# Designing a nanobody against YbaQ

The surface this nanobody covers on YbaQ, a putative HTH-type transcriptional regulator from Acetobacteraceae, is formed by helices and their adjoining loops. It mixes hydrophobic side chains with charged and polar ones.

Target sequence: MPRDRHRCPTHPGELLRLDVIPAGFKETSEIAQAPGISCPHLHEILATRKPITPELAERLGQLLGNGPDLWIRMQAAHDDWQAAHPGIP

Starting nanobody: QVQLAETGGGLVQPGGARTLSCAASESIDNFILVGWYRQAPGKPRELVAEILFESFTNYGDSLKGRFTISRDNAANTVNLQMNNLAPEDTALYYCNATTFEGGDLNHYWGQGTQVTVSS

Structure prediction before any mutation:
Amino acid sequence: MPRDRHRCPTHPGELLRLDVIPAGFKETSEIAQAPGISCPHLHEILATRKPITPELAERLGQLLGNGPDLWIRMQAAHDDWQAAHPGIP
Amino acid sequence: QVQLAETGGGLVQPGGARTLSCAASESIDNFILVGWYRQAPGKPRELVAEILFESFTNYGDSLKGRFTISRDNAANTVNLQMNNLAPEDTALYYCNATTFEGGDLNHYWGQGTQVTVSS
Repeated sequence: MPRDRHRCPTHPGELLRLDVIPAGFKETSEIAQAPGISCPHLHEILATRKPITPELAERLGQLLGNGPDLWIRMQAAHDDWQAAHPGIP
Repeated sequence: QVQLAETGGGLVQPGGARTLSCAASESIDNFILVGWYRQAPGKPRELVAEILFESFTNYGDSLKGRFTISRDNAANTVNLQMNNLAPEDTALYYCNATTFEGGDLNHYWGQGTQVTVSS
């Protein structure tokens, strides 16, 4: 069954911002360099304004050791909800 | 639903060592963040140690070097090795886990295990 709330699923950028970066890195620029993206691009992801693409999911999974699947699954759940709820940000 | 059960607490002499263990009701292989917090009487709960995925660790202030967190995926436990214990380490120690389920980040807490360092 769908969730009991009309709340958008957690964007993977939120996990990066709130849990990953504080636990493992001194600065956000360190995580951007490993996946090969610019710091502005990373900040857009952390602000949930840009997606984690499958290519980025692979690079993050290698960097963090958890593989790409969590990142892909989180982004897909977020995108599926938005597609089902147009006009709700 | 994930249930967490802490063991290993008890009375210990100053300078002593103790290992706490947190057993999870589901496989910890896919847990995002697992860790230990503590709360002494009259103080706020504070981070002791945490592991992000399987490799990145973070420790509370001044605890690194004395305390070591580890995962044992075969035993399905998260362990906290505490060395050189002092009376100020007396607290109720809680296990915590973060998962991604049903579109949300979910946080689970155990009931806690008491560690008492006699003065």

Numbering runs sequentially along each chain, without an antibody scheme. At the start, binder Ile32 in CDR1 and Leu52, Phe53 and Phe56 in CDR2 rest on mostly hydrophobic surface, while CDR3 reaches from target Met74 to the loop around Thr10. All structures and outcomes here come from computation, with no laboratory measurement. Mutations are always in the binder, and each mutant is built on and compared with the running best.

## N58W/D104V

Q: What happens with tryptophan in CDR2 and valine in CDR3?

A: Predicted affinity is lower, so the starting design stays. Trp58 rests against target Ala23, but Val104 trades salt bridges with target Arg3 and Arg7 for packing on Arg7. Binder Phe56 also loses target Phe25. Neither mutation can be blamed alone.

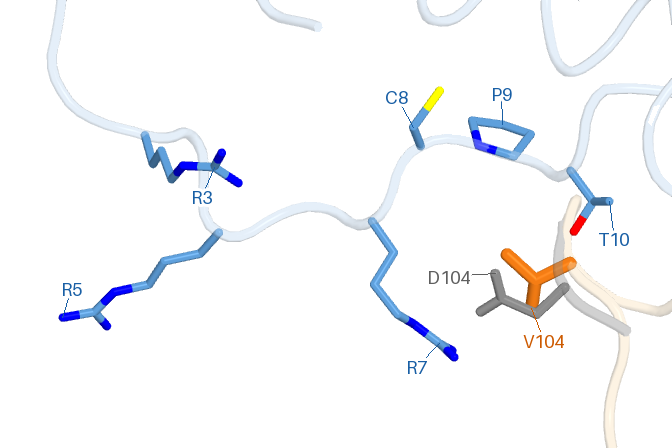
D104V near target Arg3 and Arg7, with the old side chain gray, the new one orange and target residues blue. These views use one predicted model apiece and draw its polar contacts as dashes; the text goes by what most predictions agree on, which may be fewer bonds.

## S55E

Q: Does a negative charge at this CDR2 position matter?

A: Predicted affinity is about the same, and the mutation is not kept. Ser55 only grazes target Leu64, and glutamate finds no lasting partner.

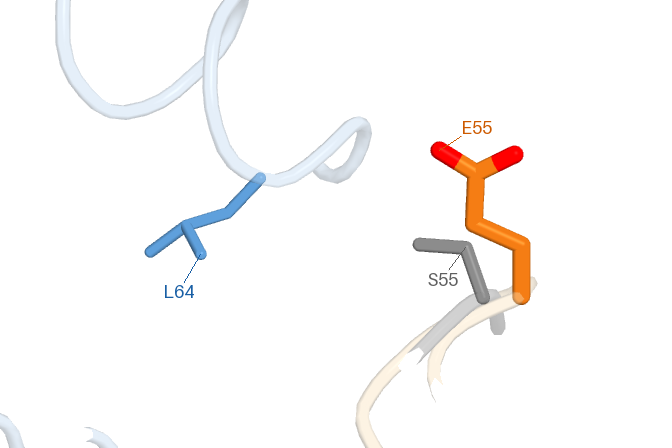
S55E beside target Leu64.

## F53I

Q: How does isoleucine compare with phenylalanine in CDR2?

A: It is predicted to diminish binding sharply and is dropped. Phe53 nestles among target Leu64, Asn66, Leu70 and Trp71, whereas the mutant cannot be placed reliably. A shorter, branched side chain probably fills this space poorly.

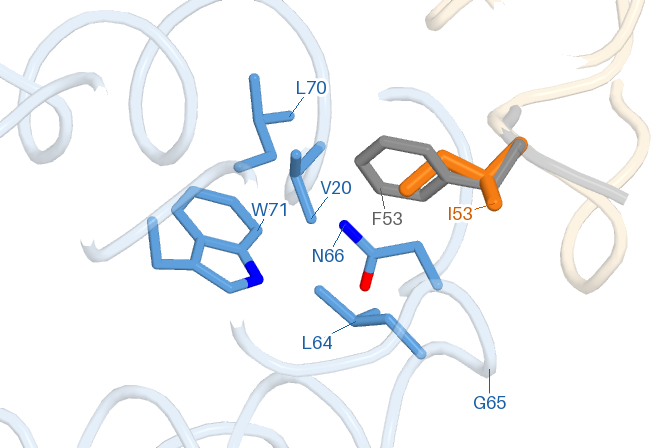
F53I laid onto the earlier design's pose, near target Leu64, Asn66, Leu70 and Trp71.

## F100M

Q: What if a CDR3 ring becomes a flexible methionine?

A: Predicted affinity falls, so Phe100 stays. Its ring lies against target Leu70, Arg73 and Met74. The mutant's position is uncertain, so a need for that flat surface is only an inference.

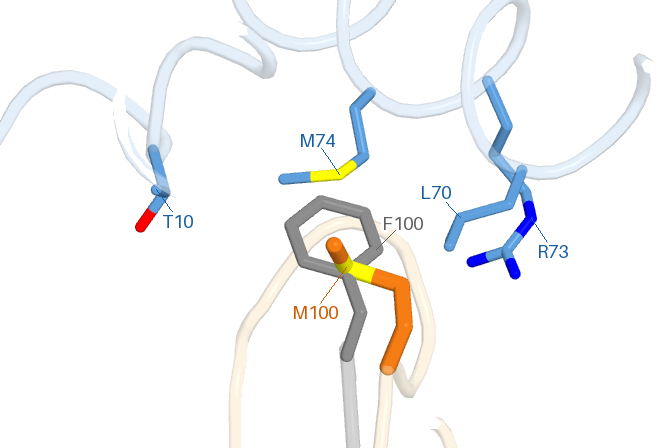
F100M laid onto the earlier design's pose, near target Leu70, Arg73 and Met74.

## I32W

Q: What does a larger hydrophobic residue do in CDR1?

A: Predicted affinity is far lower, and Ile32 is retained. Isoleucine fits against target Leu15 and Leu70. Tryptophan may be too bulky there, although the model gives no dependable arrangement to confirm it.

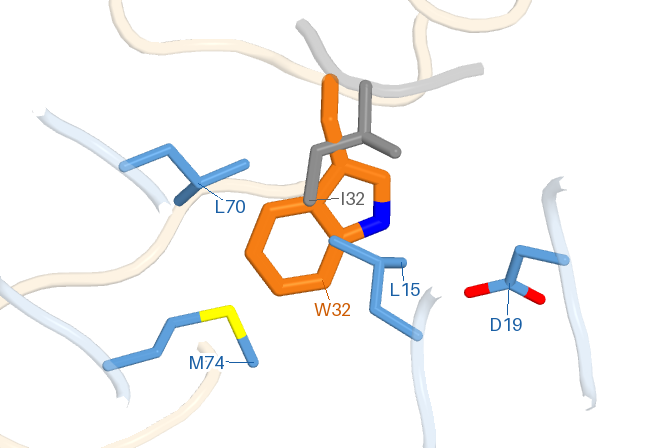
I32W near target Leu15 and Leu70.

## F53M/G102N

Q: How do methionine in CDR2 and asparagine in CDR3 fare together?

A: The pair is predicted to diminish binding and is set aside. It replaces both the ring beside target Trp71 and a glycine that brushes target Arg3. With no trustworthy pose and both changed at once, the cause is unresolved.

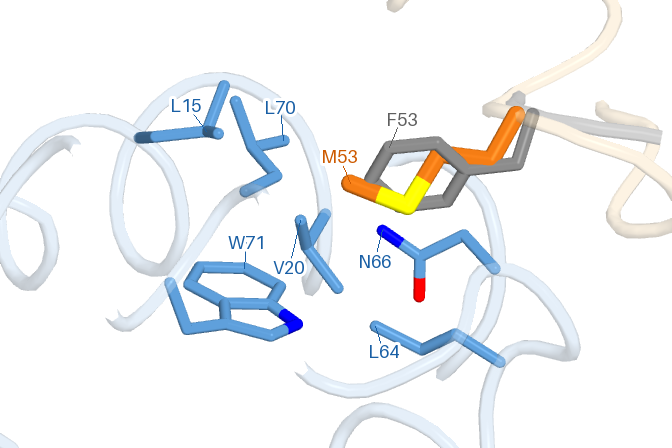
F53M near target Leu64, Leu70 and Trp71.

## H107R

Q: What comes of arginine late in CDR3?

A: Predicted affinity is higher, making this the running best. His107 has no stable target contact, while Arg107 forms a salt bridge with target Asp19. Arginine's length and dependable positive charge plausibly let it engage this acid.

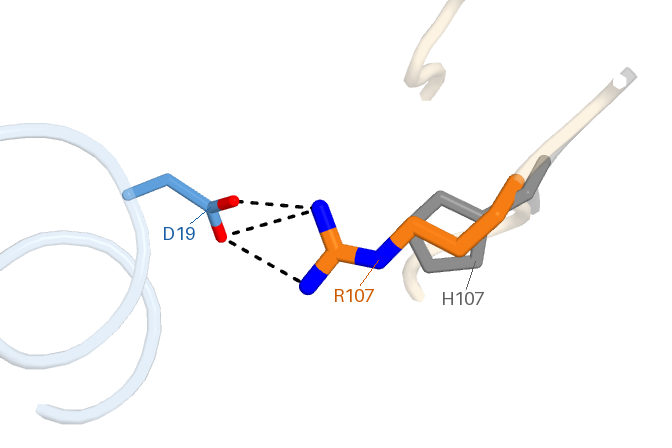
H107R beside target Asp19.

## E50Y

Q: What if a CDR2 glutamate becomes tyrosine?

A: Predicted binding hardly changes, so Glu50 stays. Tyrosine keeps the contact with target Ala23 and hydrogen-bonds to the Asp19 backbone. New packing appears elsewhere, but CDR3 loses a backbone hydrogen bond to target Thr10, a salt bridge to Arg7 and packing on Leu15. Gains and losses may cancel.

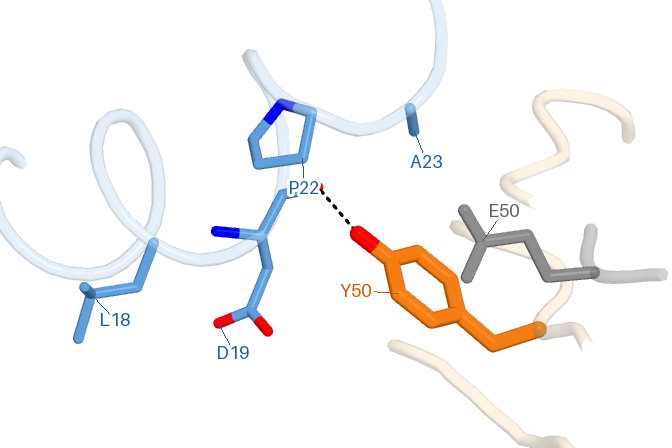
E50Y near target Asp19 and Ala23.

## F100Y

Q: What does adding a hydroxyl to this CDR3 ring do?

A: It is predicted to boost binding and joins H107R in the running best. Either ring contacts target Leu70 and Met74. Elsewhere, binder Asn58 gains a hydrogen bond to the target Pro22 backbone, but the ring's own contacts do not explain the improvement.

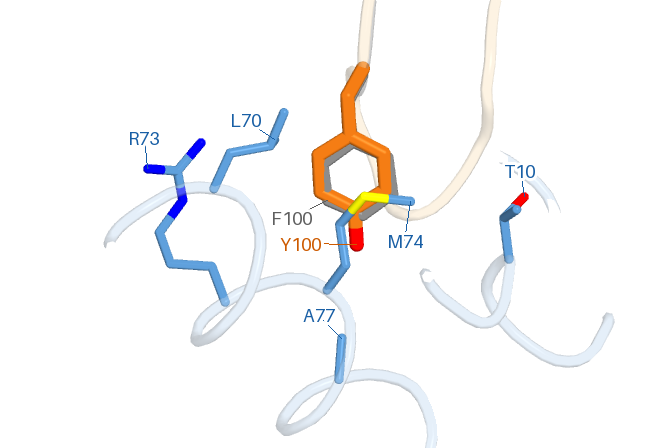
F100Y near target Leu70, Arg73 and Met74.

## Y100L

Q: And leucine at the same position?

A: Predicted affinity drops steeply, so tyrosine stays. Leucine still touches target Met74, but both it and binder Ile32 lose target Leu70. An aromatic ring seems better able to span this patch.

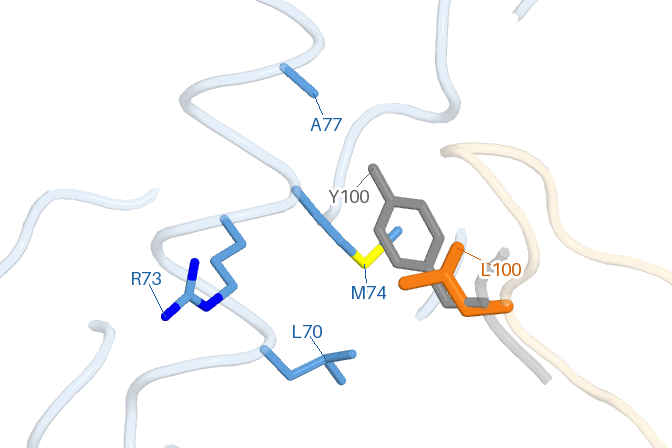
Y100L near target Leu70 and Met74.

## L105E

Q: How does swapping a CDR3 leucine for glutamate turn out?

A: The mutant has lower predicted affinity and is discarded. Leu105 sits against target Thr10 and Leu15. Glutamate keeps the Leu15 contact and makes a backbone hydrogen bond with Thr10, but lies close to target Asp19, which probably repels it. CDR2 also loses contacts with target Pro22 and Ala23.

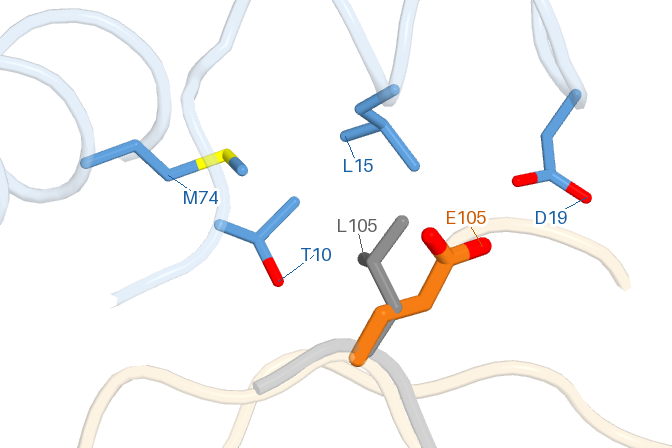
L105E near target Thr10, Leu15 and Asp19.

## G103N

Q: What if this CDR3 glycine gains a side chain?

A: Predicted affinity is essentially unchanged, and glycine remains. The backbone hydrogen bond with target Thr10 survives, and asparagine's added packing on target Pro9 brings no evident benefit.

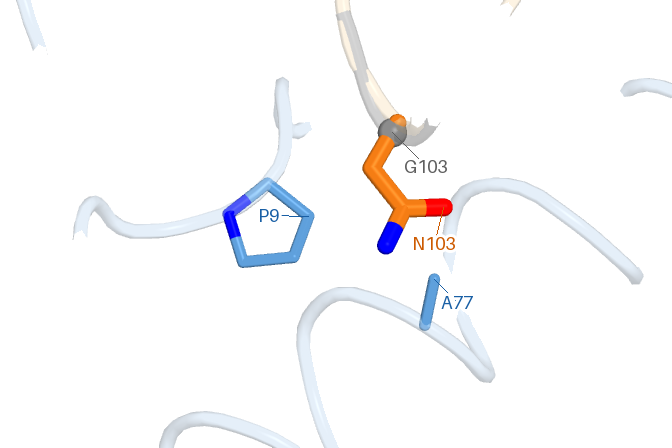
G103N near target Pro9 and Ala77.

## F53M/N58Y

Q: What follows from removing one CDR2 ring and adding another?

A: Predicted affinity is much lower, and neither mutation is kept. Met53 touches the same residues as phenylalanine, though perhaps less snugly. Tyr58 retains target Ala23 but loses the hydrogen bond to Pro22. Binder Leu52 also loses target Ala23, and binder Ser55 its hydrogen bond to target Leu64. Each mutation's share is unknown.

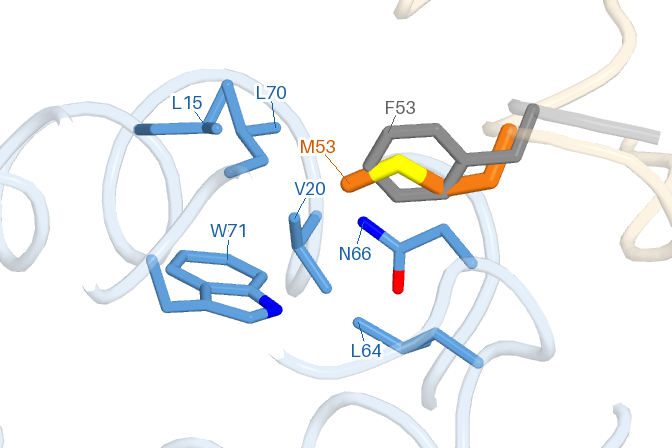
F53M among target Leu64, Asn66, Leu70 and Trp71.

## T98R/D104F

Q: What do arginine and phenylalanine do together in CDR3?

A: They are predicted to boost binding, and both enter the running best. Thr98 scarcely reaches target Asp19, whereas Arg98 packs against it and forms a salt bridge. Phe104 exchanges a salt bridge with target Arg7 for packing along Arg7, Cys8 and Pro9. These gains appear to outweigh contacts lost elsewhere, including binder Asn58's hydrogen bond, but neither mutation earns the credit alone.

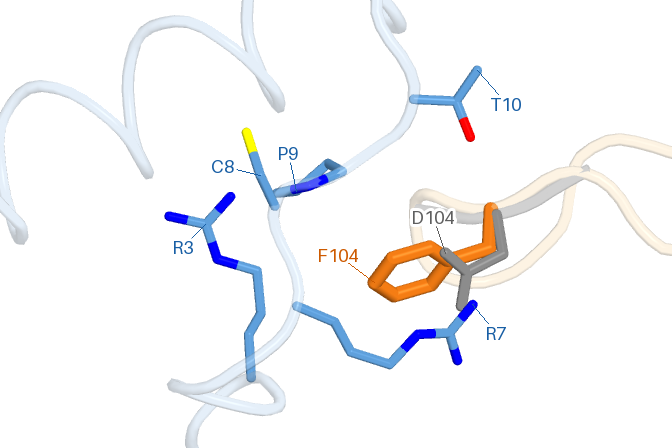
D104F near target Arg7, Cys8 and Pro9.

## S55L/Y100R

Q: How about leucine in CDR2 with another arginine in CDR3?

A: Predicted affinity is far lower, so the running best stands. Leu55 gives up serine's hydrogen bond to the target Leu64 backbone. Arg100 keeps target Met74 but loses Leu70 and brings positive charge near target Arg73. Either change could contribute.

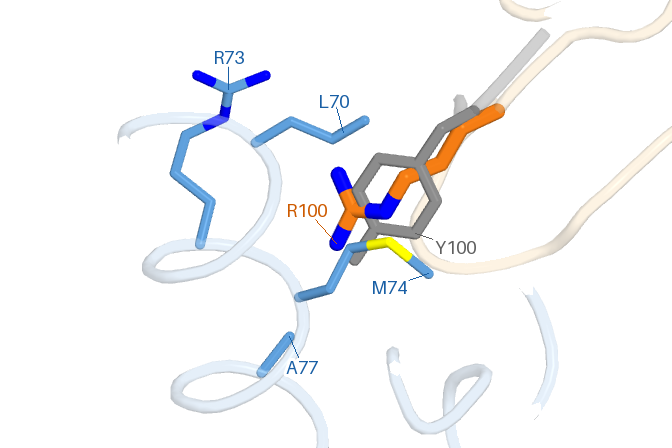
Y100R near target Leu70, Arg73 and Met74.

## Y100F

Q: What if position 100 returns to phenylalanine in this background?

A: The reversal is predicted to diminish binding, so Tyr100 stays. Both rings meet target Leu70 and Met74, again leaving the hydroxyl's advantage unexplained.

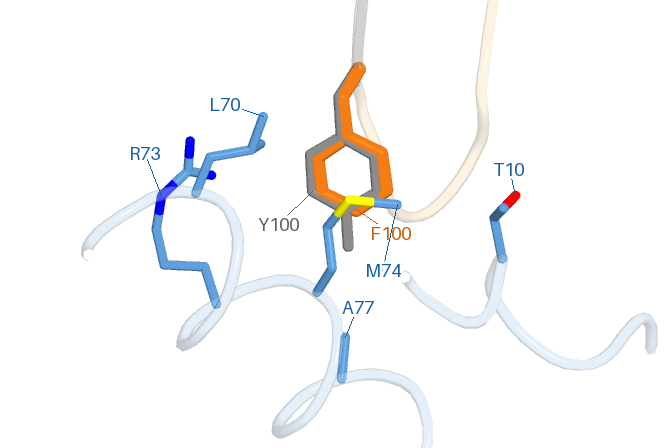
Y100F near target Leu70 and Met74.

## The overall best: T98R/F100Y/D104F/H107R

The best design carries four mutations, all in CDR3. Its predicted affinity is far higher than the starting nanobody's, and its interface is modelled with confidence.

Final sequence: QVQLAETGGGLVQPGGARTLSCAASESIDNFILVGWYRQAPGKPRELVAEILFESFTNYGDSLKGRFTISRDNAANTVNLQMNNLAPEDTALYYCNARTYEGGFLNRYWGQGTQVTVSS

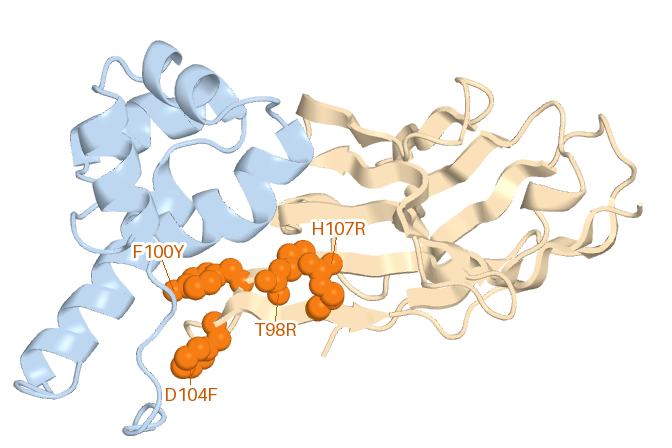
The final complex, with the target pale blue, the binder pale orange and side chains that differ from the start as orange spheres.

## What YbaQ wants from a binder

The predictions favor a hydrophobic centre of well-matched shapes. Binder Phe53 sits against target Leu64, Leu70 and Trp71, flanked by binder Leu52 and Phe56, while binder Ile32 and Leu105 cover target Leu15. Position 100 does best with an aromatic ring across target Leu70 and Met74, tyrosine ahead of phenylalanine.

Around that centre, they favor positive charge facing target Asp19. Binder Arg107 helps by itself, and Arg98 is favored together with Phe104, which lies along the target loop from Arg7 to Pro9. Binder Ser55 and Gly103 supply hydrogen bonds to the target backbone, though each position tolerates a polar replacement in the design where it is tried.

The predictions argue against non-aromatic residues at binder positions 53 and 100, tryptophan at 32, and an acid near target Asp19. Large rings at 58 and positive charge near target Arg73 also look unfavorable, although that evidence comes only from paired mutations.